The starting design is a 116-residue nanobody, modelled against a mostly helical face of archaeal 30S ribosomal protein S9.

Target: MKIIQTSGKRKRAIARATVKPGTGVIRINGVPVPKLTPQLAKMKIEELLIIVHDEKLKTVNIDVKVSGGGSLGQIDAARIALSRAITQFLKKKTVVKNIKAYDRSMLSGDSRQVERKKWGGRKARARFQKSYR

Starting design: QVQLQESGGGLVQPGGSLRLSCAASGDTFRINLYGWYRQSPGKQRELVATILRRGGAFHVYSVKGRFTISRENAKNAWYLQMNSLKPEDTGVYYCHAFDKDGNLSWGQGTQVTVSS

Here is the predicted structure of the unmutated complex.
């Protein structure tokens, strides 16, 4: 099959997802999803994966590399890259519909760094005390 | 802020049924994803089922066909109907909710025991 590569951005975080033939393993920076920490990060990825689940996903591995930003931004960037990768691989309208019903920003290219907005958004500090473990 | 309360757990024989309920209070208009996790003895919490405010229901493979998640919008409540229960379904069941900002809320857990 062709290698699929997608990207995702959230605030200052940038993620790149690569889909290759495999056995259904999804990794974030080398860590398989079942082993992700903190629990909140694992749950956010699992939440996406159950919504997009399809038997075809057992035929591929998806590797996500994410860097930059804070830990919450990194998980959100990874979710965007994953959403795009899975959508391109499955090519199903129902998957797109379900992702949009869940969180339409998961397929948007409109993610921006918080402090790069010309109007000075303030939401990043409100999420500061959430911890990934 | 959202508060969640589970009910409906208990002891049941294999092959039996239970219906779990989760009631939400507080800023419930912001919830867009509702679900259930379970934790078996000695294991990590695992996702069981999820339902979207404006979408469908999704179940993990191990419970598909036996468990059904459903939601009552007017009551700010969701349910897990558990049929054909097996001993491996034993554990503490937690309801959870995510709002549009990614804030997570958990219930306190309700014990489900399936014993022969």

Residues are numbered sequentially along each chain, not by an antibody scheme. The binder's CDR3 residues His96, Phe98 and Leu104 gather around target Met43, joined by framework Tyr37 and Trp106. Binder Leu47, Thr50 and Phe58 cover target Ile50, while Leu33 of CDR1 and Leu52 of CDR2 rest against target Tyr102. All structures and binding outcomes here are computational estimates, and none has been measured. Each variant is built from, and compared with, the best design so far, called the parent.

Problem: What happens when leucine and phenylalanine are exchanged across the three CDRs, with L33F, F58L and F98L?

Solution: The calculation strongly disfavors the variant. In the parent, Leu33 touches target Glu47 and Tyr102, Phe58 covers Ile50, Ile51 and Asn98, and Phe98 lies against Leu40, Met43, Lys44 and Glu47. The variant has no reliable pose. All three positions stay hydrophobic, so shape probably matters, though no single swap can be blamed.

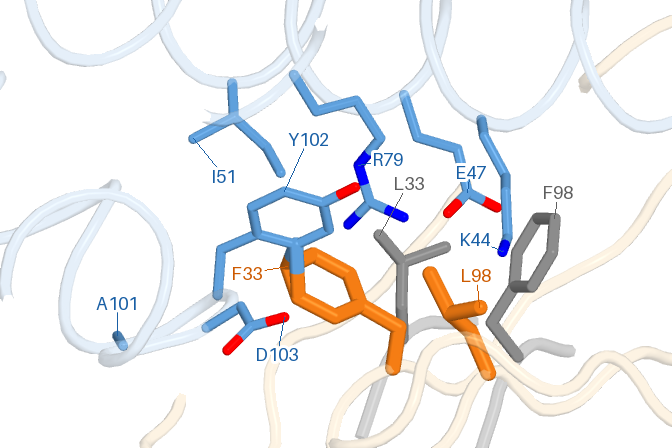
F98L and L33F near target Lys44, Glu47 and Tyr102, with old side chains gray, new ones orange and target residues blue. In every panel, a dashed line is a polar contact in that particular model; the text follows the consensus of the predictions, so the two can differ.

Problem: How do F58D and H59M in CDR2 fare alongside D101Y in CDR3?

Solution: They are predicted to weaken binding greatly, and the binder cannot be placed with confidence. Binder His59 only grazes target Ile50, and binder Asp101 has no lasting contact. Suspicion therefore falls on F58D, which replaces a ring lying on two isoleucines with a charge that is costly to bury.

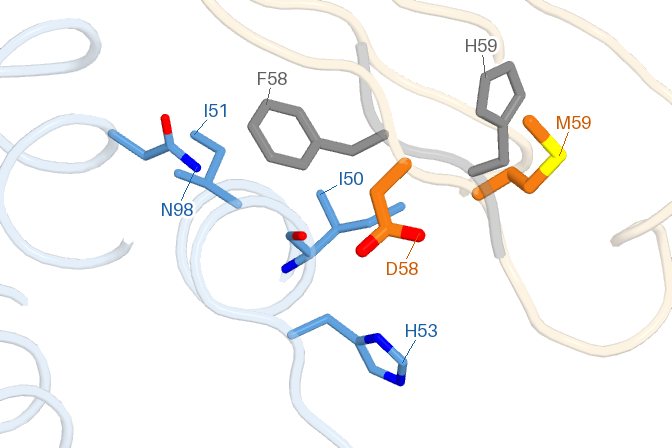
F58D and H59M beside target Ile50, Ile51, His53 and Asn98.

Problem: What about L52T in CDR2, with F98R and L104F in CDR3?

Solution: This set is predicted to be highly deleterious. The parent's Leu52 meets target Ala101 and Tyr102, while its Phe98 and Leu104 share target Leu40 and Met43. Adding charge and bulk at that greasy pair may be the trouble, but no dependable pose exists to check.

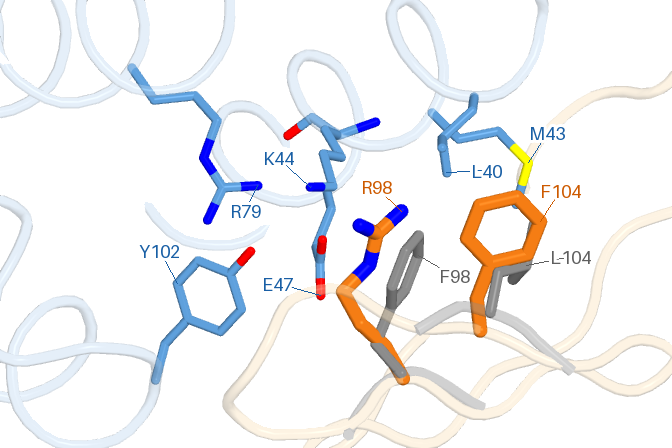
F98R and L104F, overlaid on the parent's pose, near target Leu40, Met43 and Lys44.

Problem: Does the single CDR1 swap N32I make a difference?

Solution: It is predicted to impair binding severely. Binder Asn32 merely brushes target Tyr102, yet with isoleucine no convincing pose emerges. The contacts do not explain this; a branched, nonpolar side chain might alter the loop's shape.

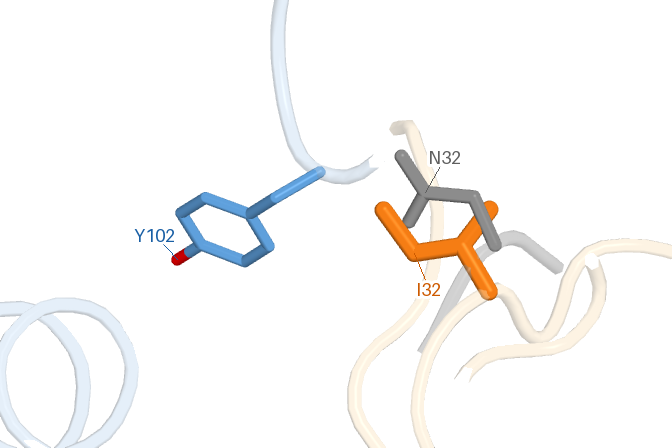
N32I next to target Tyr102.

Problem: Suppose each CDR takes one swap: L33I, L52K and G102L. What follows?

Solution: The combination is predicted to be very harmful, and its placement is uncertain. It replaces both leucines that lean on target Tyr102, one with a charged residue, and enlarges binder Gly102, which skims target Lys44. Either disturbed packing or a strained CDR3 could be responsible.

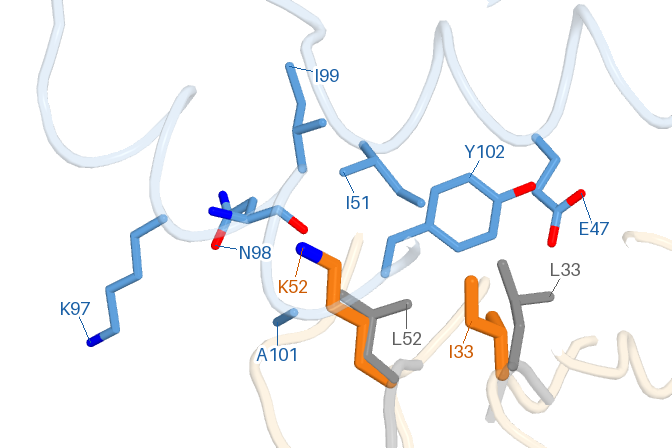
L52K and L33I, overlaid on the parent's pose, near target Glu47, Ala101 and Tyr102.

Problem: What does F58N do alone in CDR2?

Solution: It is predicted to weaken binding. Where Phe58 spans target Ile50, Ile51 and Asn98, the smaller, polar Asn58 reaches only Ile50. Lost coverage is the likely cost.

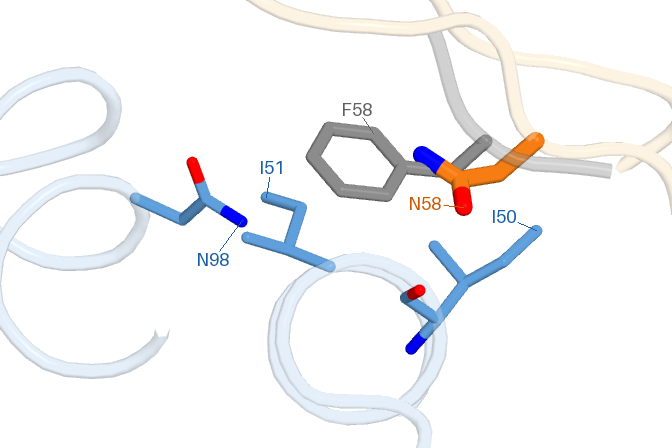
F58N beside target Ile50, Ile51 and Asn98.

Problem: How do L33R, L52F and F98Y, one in each CDR, fare together?

Solution: The calculation disfavors them. Binder Arg33 forms a salt bridge with target Glu47 and a hydrogen bond to Tyr102, but sits near the positive Lys44 and Arg79. Phe52 trades target Ala101 for Asp103, and Tyr98 hydrogen-bonds to target Glu47. Repulsion may outweigh the new bonds, though the swaps are not separated.

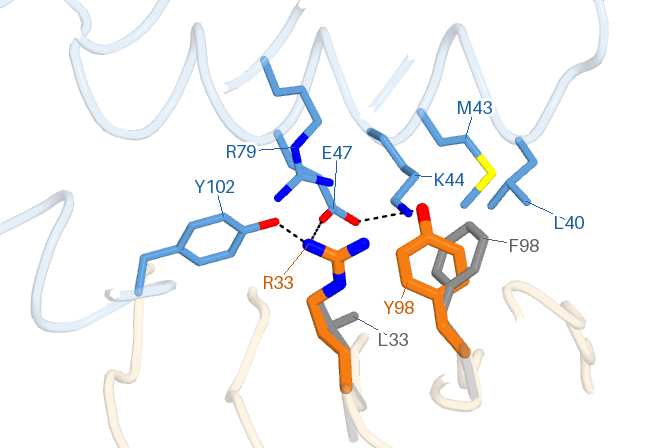
F98Y and L33R near target Lys44, Glu47, Arg79 and Tyr102, with the parent overlaid on the new pose.

Problem: What if CDR2 takes a small hydrophobic residue, F58V?

Solution: The calculation disfavors it heavily, and no trustworthy pose remains. Valine fares worse than asparagine, so the reach and flat shape of Phe58 over target Ile50 and Ile51 probably count beyond greasiness.

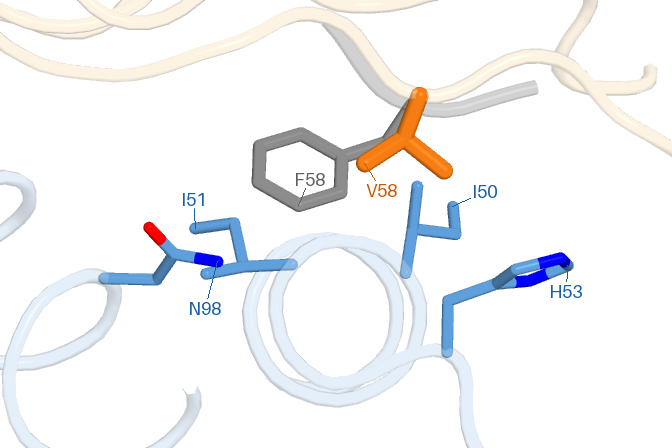
F58V beside target Ile50, Ile51 and Asn98.

Problem: What comes of N32E and L33N in CDR1, with L52G in CDR2?

Solution: They are predicted to improve binding, and this variant becomes the parent. The binder shifts, Asn33 hydrogen-bonds to the backbone of target Tyr102, and binder Thr50 gains contacts with Glu47 and Tyr102. Gly52 gives up most of leucine's packing and Glu32 nears the like-charged target Asp103, so not every swap need be helping.

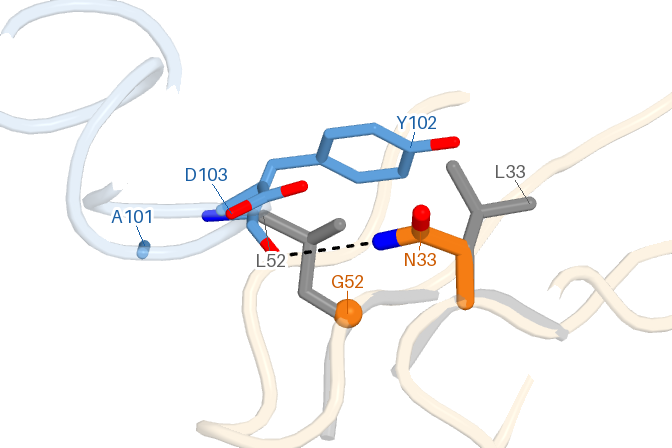
L33N and L52G near target Ala101, Tyr102 and Asp103, with the previous parent overlaid on the new pose.

Problem: How does CDR2 respond to R54K, G56Q and F58D?

Solution: The trio is predicted to be highly deleterious, with no reliable pose. In the parent, Arg54 lies against target Arg104, Gly56 bonds backbone to backbone with Ala101, and Phe58 covers Ile51, Asn98 and Tyr102. Any of these could be disrupted.

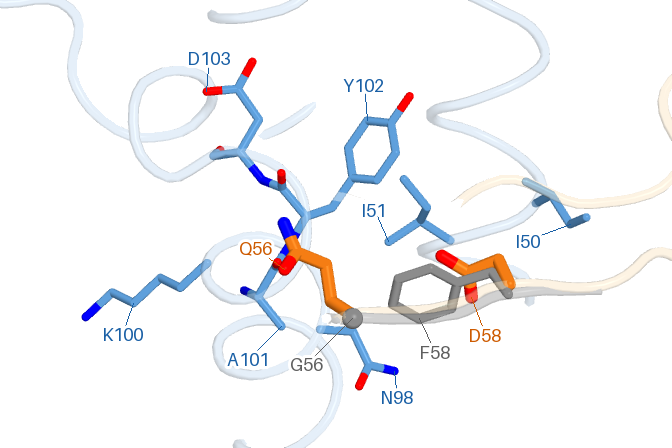
F58D and G56Q, overlaid on the parent's pose, near target Ile51, Ala101 and Tyr102.

Problem: And F58D by itself?

Solution: It is predicted to weaken binding greatly. This swap alone makes the pose uncertain, probably because a short carboxylate cannot replace a ring against target Ile51 and Tyr102.

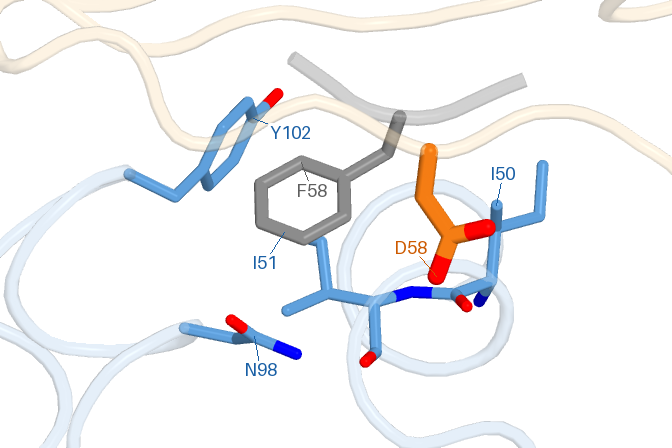
F58D beside target Ile51, Asn98 and Tyr102.

Problem: What does G56N do in CDR2?

Solution: It is predicted to be very harmful. Gly56 makes a main-chain hydrogen bond with target Ala101, whereas the variant cannot be placed confidently. That close approach may require glycine's small size or flexibility.

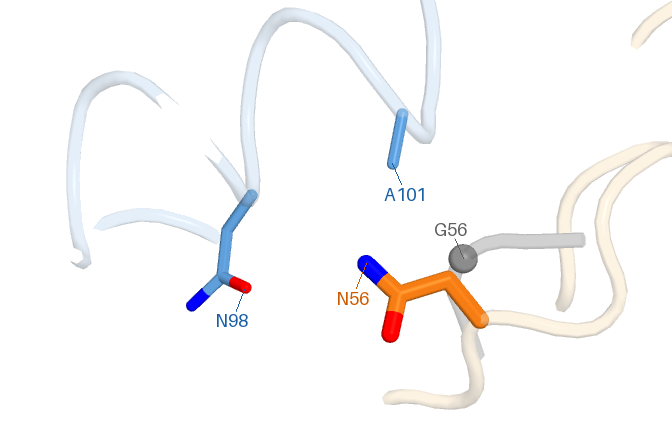
G56N near target Asn98 and Ala101.

Problem: What if G52L returns leucine to CDR2?

Solution: The calculation favors it, and it is carried forward. Leu52 rests on target Tyr102 and Asp103, filling space that glycine leaves open. As the pose shifts, binder Asn33 and Gly56 hydrogen-bond to Tyr102, Phe58 regains target Ile50, and Glu32 leaves Asp103. With position 52 back as it began, the gain over the start rests on the two CDR1 swaps.

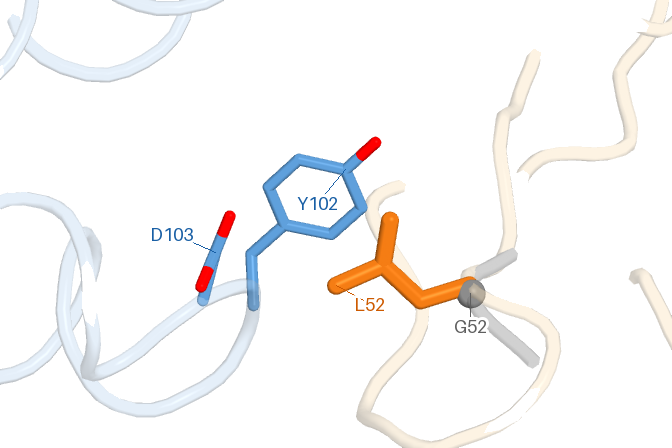
G52L beside target Tyr102 and Asp103, with the previous parent overlaid on the new pose.

Problem: How does F98Y fare alone in CDR3?

Solution: It is predicted to strengthen binding and joins the parent. Both rings touch target Leu40 and Lys44, so the contacts leave the gain unexplained, though a hydroxyl may suit this partly charged edge. Its earlier appearance in a disfavored trio suggests that other swaps can obscure a useful one.

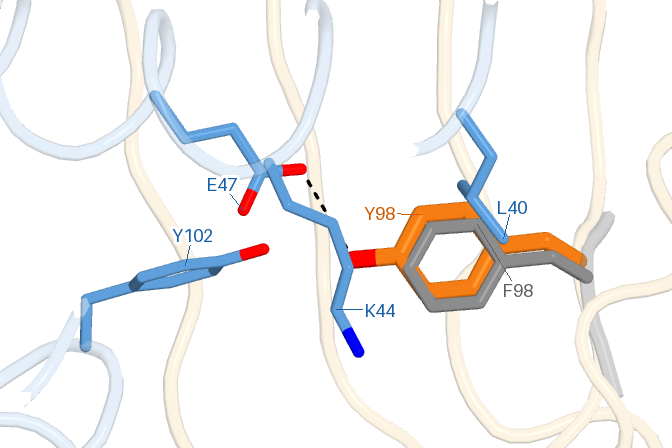
F98Y near target Leu40, Lys44 and Glu47.

Problem: What about L52R and F58Y in CDR2, with D101S in CDR3?

Solution: They are predicted to impair binding. Binder Tyr58 keeps phenylalanine's contacts, and Ser101, like aspartate, only grazes target Leu72. Arg52 gains a salt bridge with target Asp103 but approaches Arg79, making repulsion a plausible, unproven cause.

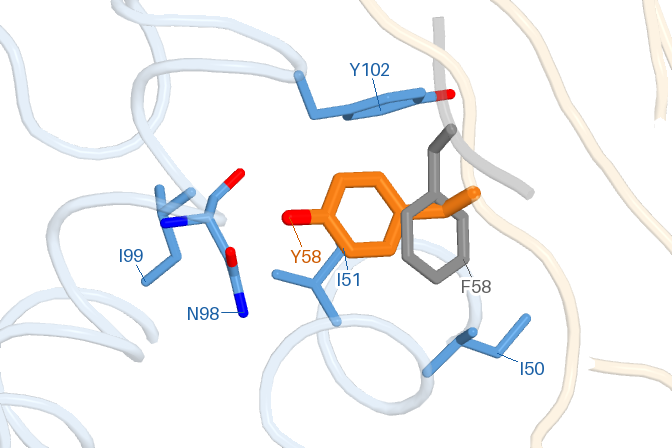
F58Y beside target Ile50, Ile51 and Tyr102.

Problem: What follows from reversing a CDR1 charge with E32R?

Solution: The calculation strongly disfavors it. Glu32 has no steady contact, whereas Arg32 pairs with target Asp103. The binder shifts, however, and its Asn33 and Thr50 lose their hydrogen bonds to target Tyr102, apparently a poor trade.

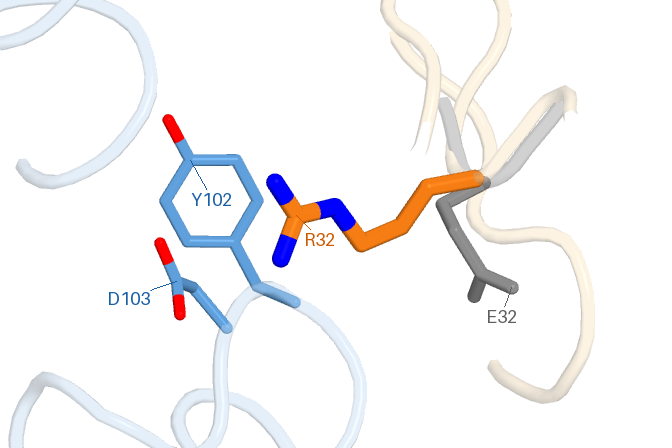
E32R near target Tyr102 and Asp103, with the parent overlaid on the new pose.

Problem: Does R54N in CDR2 change anything?

Solution: It is predicted to weaken binding sharply. Arg54 has no lasting contact and Asn54 only brushes target Ala101, yet binder Asn33 and Thr50 again lose their bonds to Tyr102. The effect seems indirect, perhaps through loop shape.

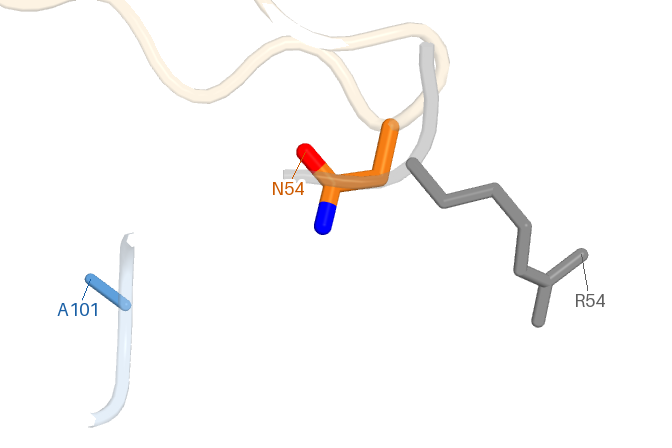
R54N near target Ala101, with the parent overlaid on the new pose.

The best design carries N32E, L33N and F98Y, has a confidently modelled interface, and is strongly favored over the start by the calculation.

Final design: QVQLQESGGGLVQPGGSLRLSCAASGDTFRIENYGWYRQSPGKQRELVATILRRGGAFHVYSVKGRFTISRENAKNAWYLQMNSLKPEDTGVYYCHAYDKDGNLSWGQGTQVTVSS

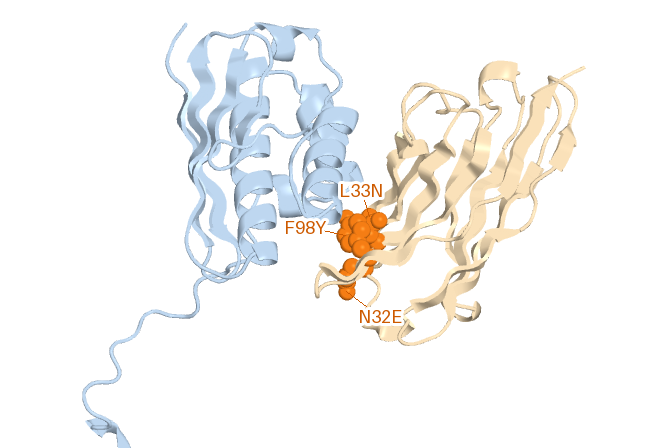
The final complex, target pale blue and binder pale orange, with the side chains changed by N32E, L33N and F98Y as orange spheres.

The predictions favor a binder that surrounds target Tyr102, with hydrogen bonds from Asn33, Thr50 and the Gly56 backbone, and hydrophobic packing from Leu52. They favor phenylalanine at binder position 58 over target Ile50 and Ile51, and tyrosine at 98 against target Leu40 and Lys44, while binder Tyr37, His96, Leu104 and Trp106 enclose target Met43. They argue against small or acidic residues at binder position 58, replacing Gly56, and salt bridges that come with nearby like charges or lost bonds to Tyr102. Even binder Glu32 and Arg54, without steady contacts, appear worth keeping.